The site on the Pseudomonas SMI1/KNR4 family protein posed a mixed chemical problem. A binder had to cover the nonpolar side chains of a phenylalanine and a methionine while accommodating the carboxylates and loop backbone around them.

Target sequence: MQDLIKRMDGWLQQHRAAYYATLANGVSVAAFEDYERRTGITLPADLRALWSWKDGSTEEALFTNHMFISVEDSMSSKLELDGMIGSDFEDPEWWKRQWVPFTQSFGGDHLCIDIVSEKPGEIIDFWHDDPRREVVAPTLEDWLRSLVEIMESGRLELA

Starting design, a 70-residue minibinder with three helices: SNKAKLIRKRQRELDKAYRKIKEEKPEVIEEVNKKLFKVLGEMLRSGKRDYDSRMKYYDEMDEILKKYEQ

Predicted structure:
Amino acid sequence: MQDLIKRMDGWLQQHRAAYYATLANGVSVAAFEDYERRTGITLPADLRALWSWKDGSTEEALFTNHMFISVEDSMSSKLELDGMIGSDFEDPEWWKRQWVPFTQSFGGDHLCIDIVSEKPGEIIDFWHDDPRREVVAPTLEDWLRSLVEIMESGRLELA
Amino acid sequence: SNKAKLIRKRQRELDKAYRKIKEEKPEVIEEVNKKLFKVLGEMLRSGKRDYDSRMKYYDEMDEILKKYEQ
């Protein structure tokens, strides 16, 4: 996990310096404790490592129309979505309390970690208006490895 | 709630408009993305997620998308 974060950090500084400058400073343990207290879940270590590195951007997409969101924006989105379970979400597979969002599109789609699917947890593609829930990577580390490899090959798309 | 349903309806309408532009005018999609993510970023930085605040930002996104639907 840390090696991939270091590779991404270096690549972003070199090739996307303007985006890199929009990234907020990484958060401390206190932010994770607040998240866990307010949501009732335990944040996976790999996701804590990502938010300890940088606390997202509120200005530009990291990849393919998805913004890497802050720990606070993740918590706000999760609390809202959790609150819709059993009311606005009739399908029990639509949103689950074990999902932790860490990206967001302009339309309200997310990449999420499923914290119940074992360690370190599967990456779920949440669509706000479509029932598909694909597992796009078996772990956050595998997801980040794929992203970093796309970056380093010069094939990163933002749309 | 009725407000949540209206939020979802607005999100679907925005996605539909966006997909049409991406399909018919792919050459402008990077420019459209920059403008849309600026609005999303403003909403997130505001810290406001109430219905009225969301509708304001969705109206801004809709105005952006309409300019490219010609």

All structures and outcomes were computed rather than measured, with each effect judged by comparing predicted interfaces. Each mutant was built on, and compared with, the best binder so far, called the working design.

## Mutant 1

The binder took Lys9 to Leu, Gln11 to Ala and Phe37 to Arg. Lys9 had no steady partner, Gln11 hydrogen-bonded to target Gly107 and His128, and Phe37 rested on target Ala61, Asn65 and Met67. The set was predicted to be harmful. No reliable pose emerged to show which substitution was responsible.

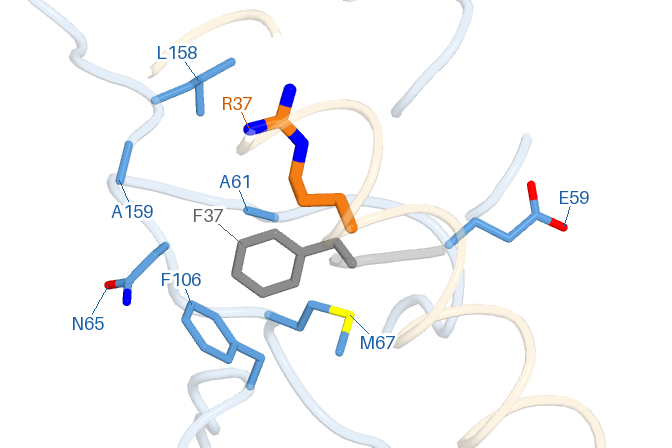
Phe37 to Arg near target Ala61, Asn65 and Met67, with the old side chain gray, the new one orange and target residues blue. Here and below, any dashes link polar atoms that lie close in one sampled model; the description keeps to bonds found in a majority of the models.

## Mutant 2

Arg49 to Ser shortened a binder loop residue that had paired with target Asp73 and contacted Ser76 and Ser77. The prediction was a harmful effect, and the binder could not be placed confidently. Serine probably lacked the reach and charge to hold this target helix.

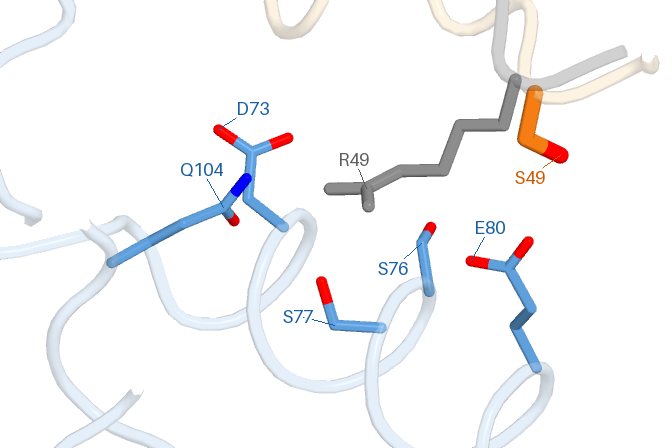
Arg49 to Ser beside target Asp73, Ser76, Ser77 and Glu80.

## Mutant 3

Gln11 to Arg altered helix 1 at target Gly107 and His128, while Phe37 to Asn removed the helix 2 ring lying on target Ala61, Asn65 and Met67. The pair was predicted to be helpful and entered the working design. Both new side chains only grazed the target, but binder Arg8 gained a hydrogen bond to the target's Asp88 backbone, and binder Leu40 reached target Gln104 and Ser105. The benefit may have come from better overall seating.

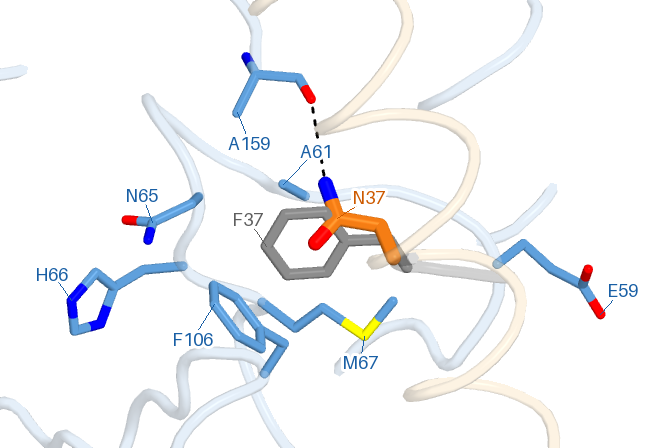
Phe37 to Asn facing target Ala61, Asn65 and Met67.

## Mutant 4

Arg8 to Asn came with Asn37 to Trp and Gly41 to Leu. Arg8 had contacted target Asp88 and Phe89, while Asn37 and Gly41 skimmed the surface around target Met67. This was predicted to be very harmful, leaving no dependable pose. Two bulky groups a turn apart may have crowded helix 2 off the target.

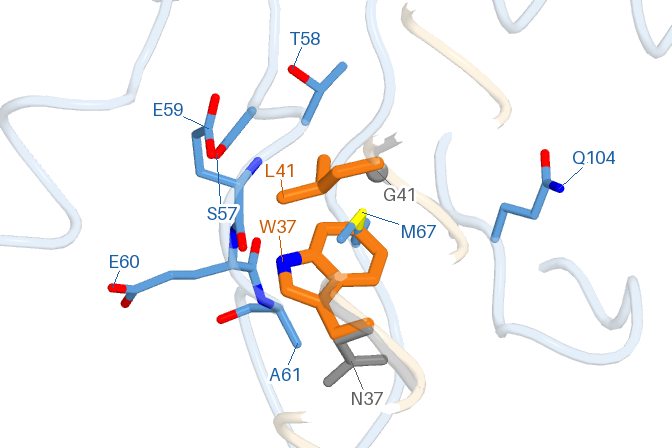
Asn37 to Trp and Gly41 to Leu, laid onto the earlier pose near target Thr58, Ala61 and Met67.

## Mutant 5

The substitutions were Ser1 to Asn, Leu40 to Gln and Gly41 to His. Ser1's backbone had bonded to target Asp88, Leu40 lay against target Met67 and Gln104 through Phe106, and Gly41 brushed target Thr58 and Met67. Substantial harm was predicted, and the placement became uncertain. Polarity at 40 or bulk at 41 could have spoiled the nonpolar packing.

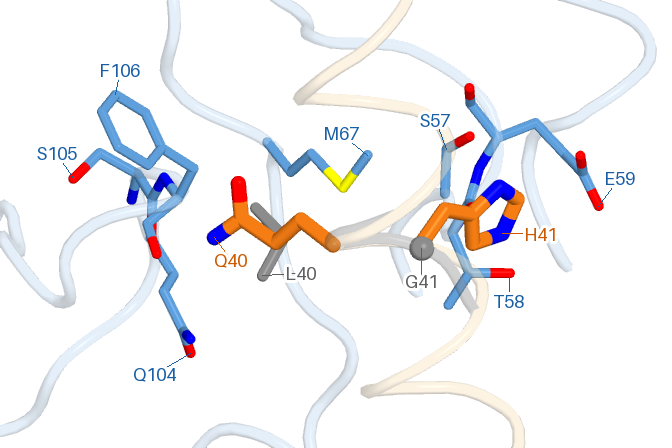
Leu40 to Gln and Gly41 to His, laid onto the earlier pose near target Thr58, Met67 and Phe106.

## Mutant 6

Arg12 to Val, Arg49 to Ile and Arg54 to Leu removed three positive charges. Arg12 had touched target Asp129, and the other two formed salt bridges with target Glu80. Together they were predicted to be severely harmful. No convincing complex formed, plausibly because hydrocarbon side chains could not complement these acids.

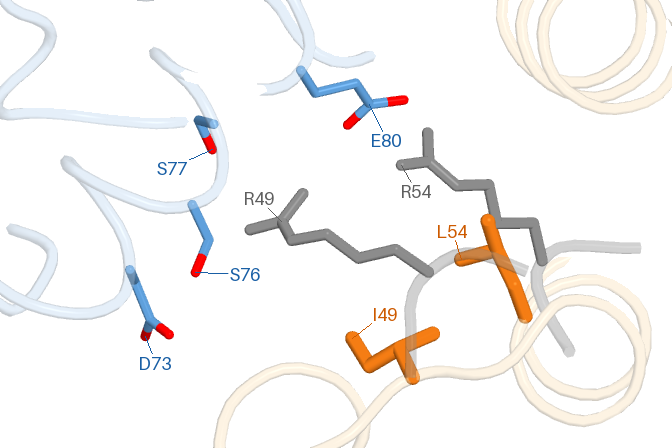
Arg49 to Ile and Arg54 to Leu opposite target Asp73, Ser77 and Glu80.

## Mutant 7

Tyr18 to Phe removed the hydroxyl from a helix 1 ring that leaned on target Phe106. It was predicted to be very helpful and was carried forward. The ring contact persisted, binder Ile29 met target Ala159, and binder Asn33 gained contact with target Asn65 and a hydrogen bond to the Thr64 backbone. The hydroxyl may have been costly to bury, or may have obstructed a closer fit.

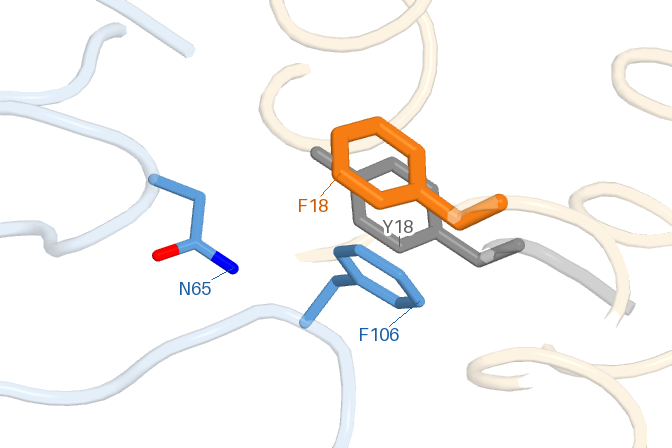
Tyr18 to Phe near target Asn65 and Phe106.

## Mutant 8

Arg54 to Lys changed the helix 3 partner of target Glu80. Predicted to be helpful, it joined the working design. Lysine kept the salt bridge, and new ones linked binder Arg12 to target Asp129 and binder Arg45 to target Glu59. Binder Asp15 also escaped a like-charge approach to Asp129. A small shift of the binder may have improved these distant pairings.

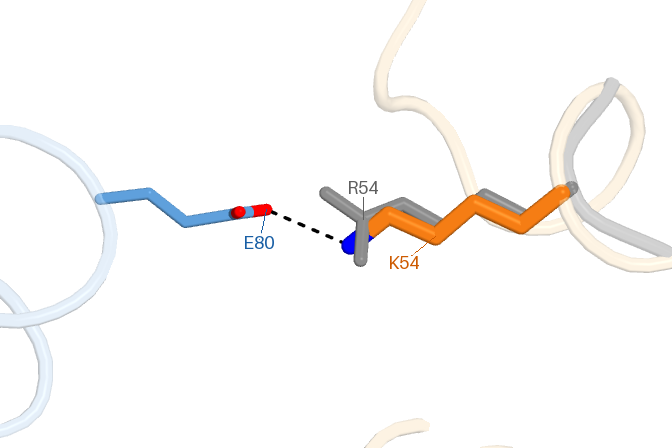
Lysine replacing Arg54 opposite target Glu80.

## Mutant 9

Leu14 to Ile, Glu24 to Lys and Met43 to Leu were combined. Among the old residues, only Leu14 reached the target, lightly, at Phe106. The predicted effect was harmful. Ile14 sat more firmly on Phe106 while binder Glu30 lost target Leu158, but these contacts did not clearly explain the result.

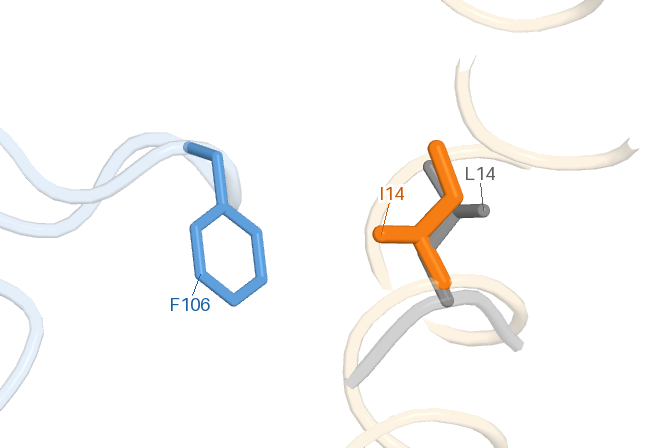
Leu14 to Ile beside target Phe106.

## Mutant 10

This mutant carried Phe18 to Leu, Asn33 to Tyr and Asn37 to Arg. Phe18 had touched target Phe106, Asn33 bonded to the target backbone at Thr64 and Leu158, and Asn37 met target Met67. It was predicted to be highly harmful. Without a trustworthy pose, the lost ring, lost hydrogen bonds and added bulk all remained possible causes.

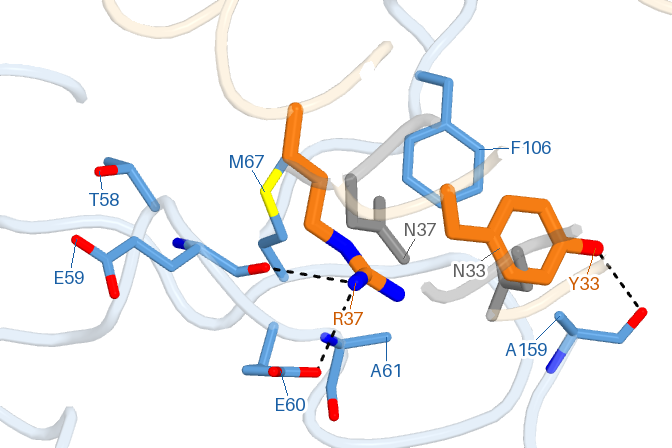
Asn33 to Tyr and Asn37 to Arg near target Ala61, Met67 and Ala159.

## Mutant 11

Asn37 to Arg was made alone, at the contact with target Met67. It was predicted to be very harmful. The arginine paired with target Glu60 and bonded to the Leu158 backbone, but binder Asn33 lost target Thr64 and Asn65, and binder Glu30 lost Leu158. The long side chain apparently won its contacts at its neighbours' expense.

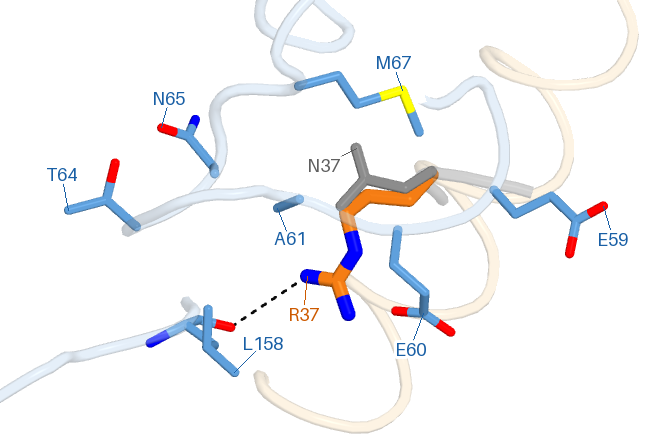
Asn37 to Arg among target Glu60, Ala61, Met67 and Leu158.

## Mutant 12

Arg11 to Ser accompanied Glu30 to Ile and Asn33 to Ile. Arg11 had lain on target Gly107 and His128, Glu30 touched target Leu158, and Asn33 made two bonds to the target backbone. A strongly harmful effect was predicted. Ser11 retained only His128, and both isoleucines met target Ala159. Nonpolar contact probably could not replace the hydrogen bonds, although shortening residue 11 may also have mattered.

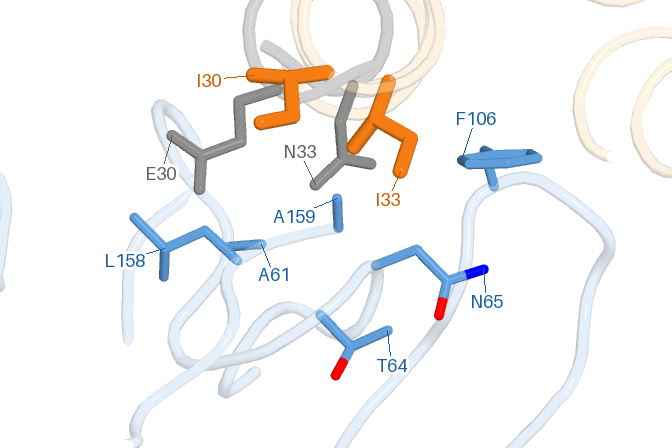
Asn33 to Ile and Glu30 to Ile near target Thr64, Leu158 and Ala159.

## Mutant 13

Arg11 to Asn was a lone change at the contact with target Gly107 and His128. The predicted harm was large. Asparagine kept both partners and even hydrogen-bonded to the Gly107 backbone, so the contacts offered little explanation. Arginine's charge may have mattered near target Asp109 and Asp129.

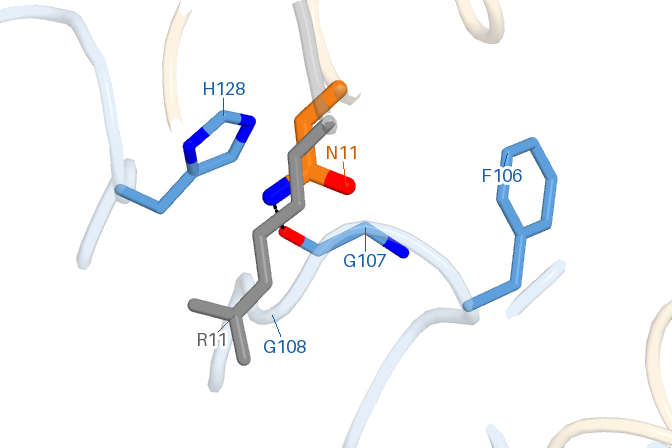
Arg11 to Asn beside target Gly107 and His128.

## Mutant 14

Arg12 to Tyr, Lys22 to Phe and Arg45 to Ile replaced three basic residues. Arg12 had paired with target Asp129, Lys22 bonded to the target's Ala159 backbone, and Arg45 engaged target Thr58 and Glu59. The combination was predicted to be severely harmful. The binder found no settled position, perhaps because several separate polar anchors disappeared at once.

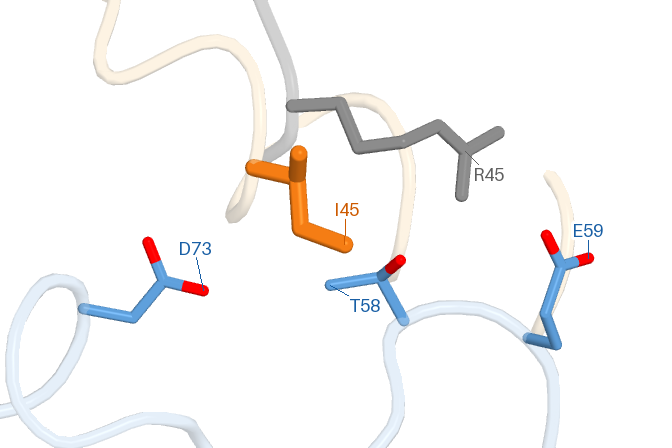
Arg45 to Ile, laid onto the earlier pose near target Thr58, Glu59 and Asp73.

## Mutant 15

Leu14 to Ile and Glu24 to Lys returned, now with Glu42 to Lys. Leu14 had grazed target Phe106, and neither glutamate had a lasting target contact. This set was predicted to be helpful and was retained. Ile14 pressed against Phe106, and binder Arg49 bonded to the target's Asp73 backbone. Neither lysine made steady contact, but their charge may have suited the acidic target. The contrast with mutant 9 could reflect adding Lys42, keeping Met43, or both.

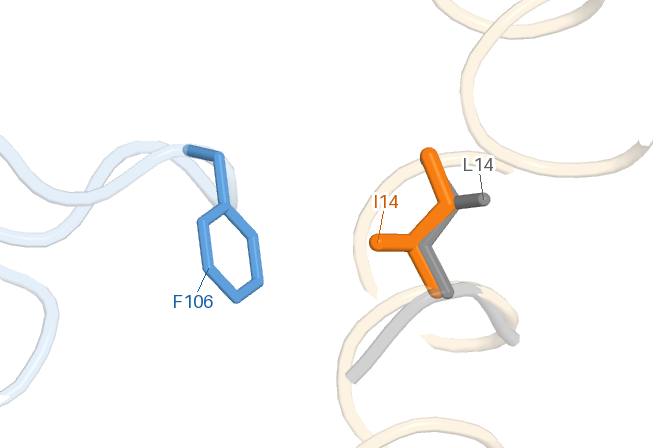
Leu14 to Ile next to target Phe106.

## Mutant 16

Arg11 to Leu, Phe18 to Trp and Asn33 to Asp came together. The old residues had contacted, respectively, target Gly107 and His128, target Phe106, and the target backbone at Thr64 and Leu158. The mutant was predicted to be very harmful. Leu11 and Trp18 kept those partners, but Asp33 touched only target Asn65, and binder Arg8 lost its hold on target Trp94 and Asp129. Aspartate's inability to donate hydrogen bonds and the reduced positive charge were both plausible causes.

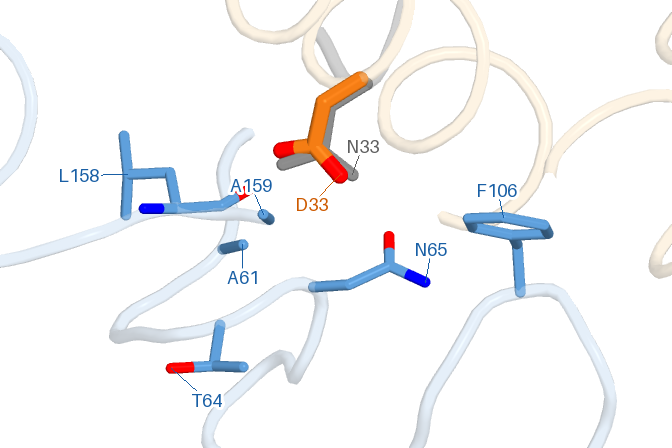
Asn33 to Asp near target Thr64, Asn65 and Leu158.

## Mutant 17

Glu30 to Leu, Asn33 to Met and Asn37 to Phe made helix 2 more hydrophobic where it had met target Leu158, the Thr64 backbone and Met67. They were predicted to be harmful. Leu30 kept Leu158, and Met33 and Phe37 spread across target Ala61, Asn65 and their surroundings. Broader packing apparently did not repay the loss of Asn33's hydrogen bonds and binder Arg45's salt bridge to target Glu59.

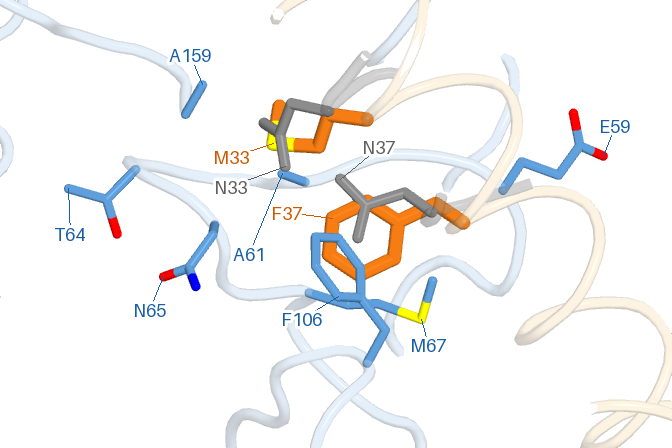
Asn37 to Phe and Asn33 to Met over target Ala61, Asn65 and Met67.

## Mutant 18

Arg12 to Pro replaced a helix 1 salt bridge partner of target Asp129. Major harm was predicted. Proline touched target His128 and Asp129, while binder Ala4 lost target Asp88 and binder Arg8 moved off target Trp94. Besides removing a charge, proline probably disturbed the helix.

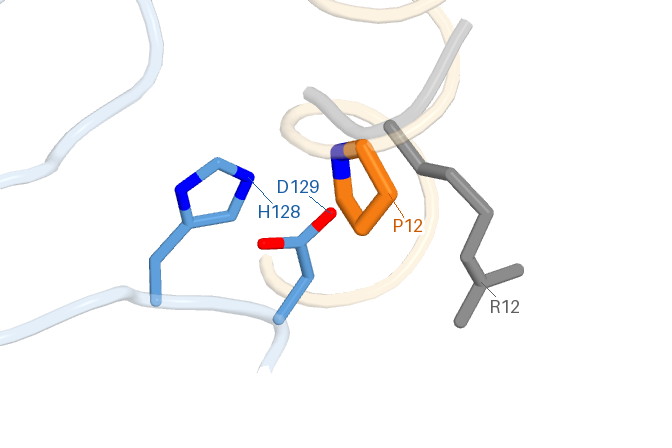
Arg12 to Pro beside target His128 and Asp129.

## Mutant 19

Glu30 to Gln was combined with Val39 to Leu and Tyr58 to Phe. Glu30 had rested on target Leu158, Val39 had no steady partner, and Tyr58 brushed target Phe106. The trio was predicted to be harmful. Gln30 scarcely reached Leu158, and neither Leu39 nor Phe58 held a target contact. These small differences left the cause unclear.

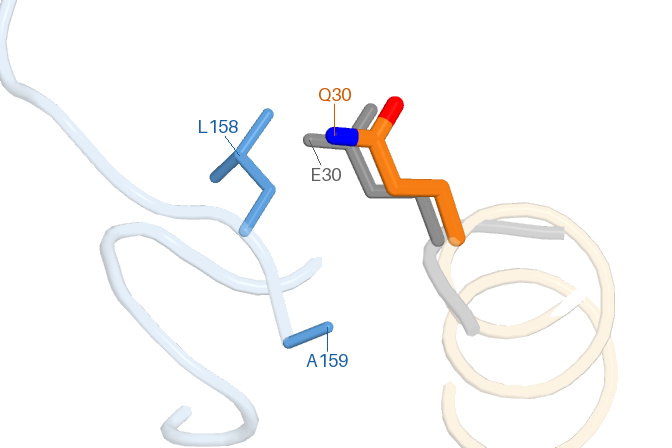
Glu30 to Gln near target Leu158 and Ala159.

## What the predictions favored

Mutant 15 was the best overall, with a confidently modelled interface predicted to be far better than the starting one. It carried Gln11 to Arg, Leu14 to Ile, Tyr18 to Phe, Glu24 to Lys, Phe37 to Asn, Glu42 to Lys and Arg54 to Lys.

Final sequence: SNKAKLIRKRRREIDKAFRKIKEKKPEVIEEVNKKLNKVLGKMLRSGKRDYDSKMKYYDEMDEILKKYEQ

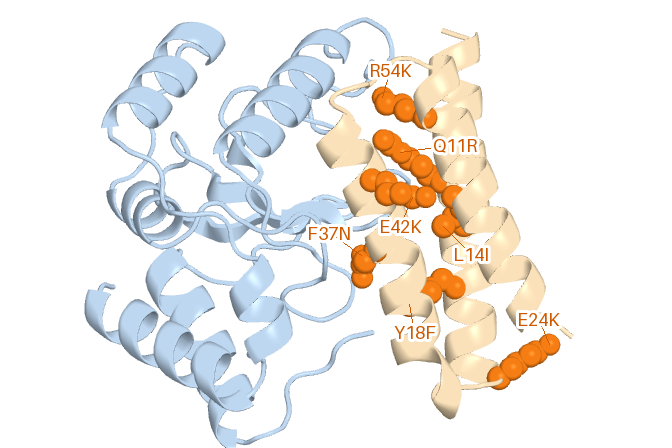
The final complex, with the target pale blue, the binder pale orange and side chains that differ from the start as orange spheres.

The predictions favored a nonpolar centre, with binder Ile14, Phe18, Leu36, Leu40 and Met61 around target Phe106, and phenylalanine much preferred to tyrosine at 18. Beside it they favored small amides: binder Asn33 bonding to the target backbone, and binder Asn37 resting on target Met67.

Around that centre they favored positive side chains. Binder Arg8 and Arg12 paired with target Asp129, binder Arg45 with target Glu59, and binder Arg49 and Lys54 with target Glu80. Single substitutions supported arginine at 11, 12 and 49, and lysine over arginine at 54.

The predictions disfavored proline at 12, arginine at 37, and combinations that made the basic anchors hydrophobic, replaced Asn33 or enlarged Gly41. An added salt bridge, hydrogen bond or patch of packing was not enough by itself, and was best judged by what happened to the rest of the modelled interface.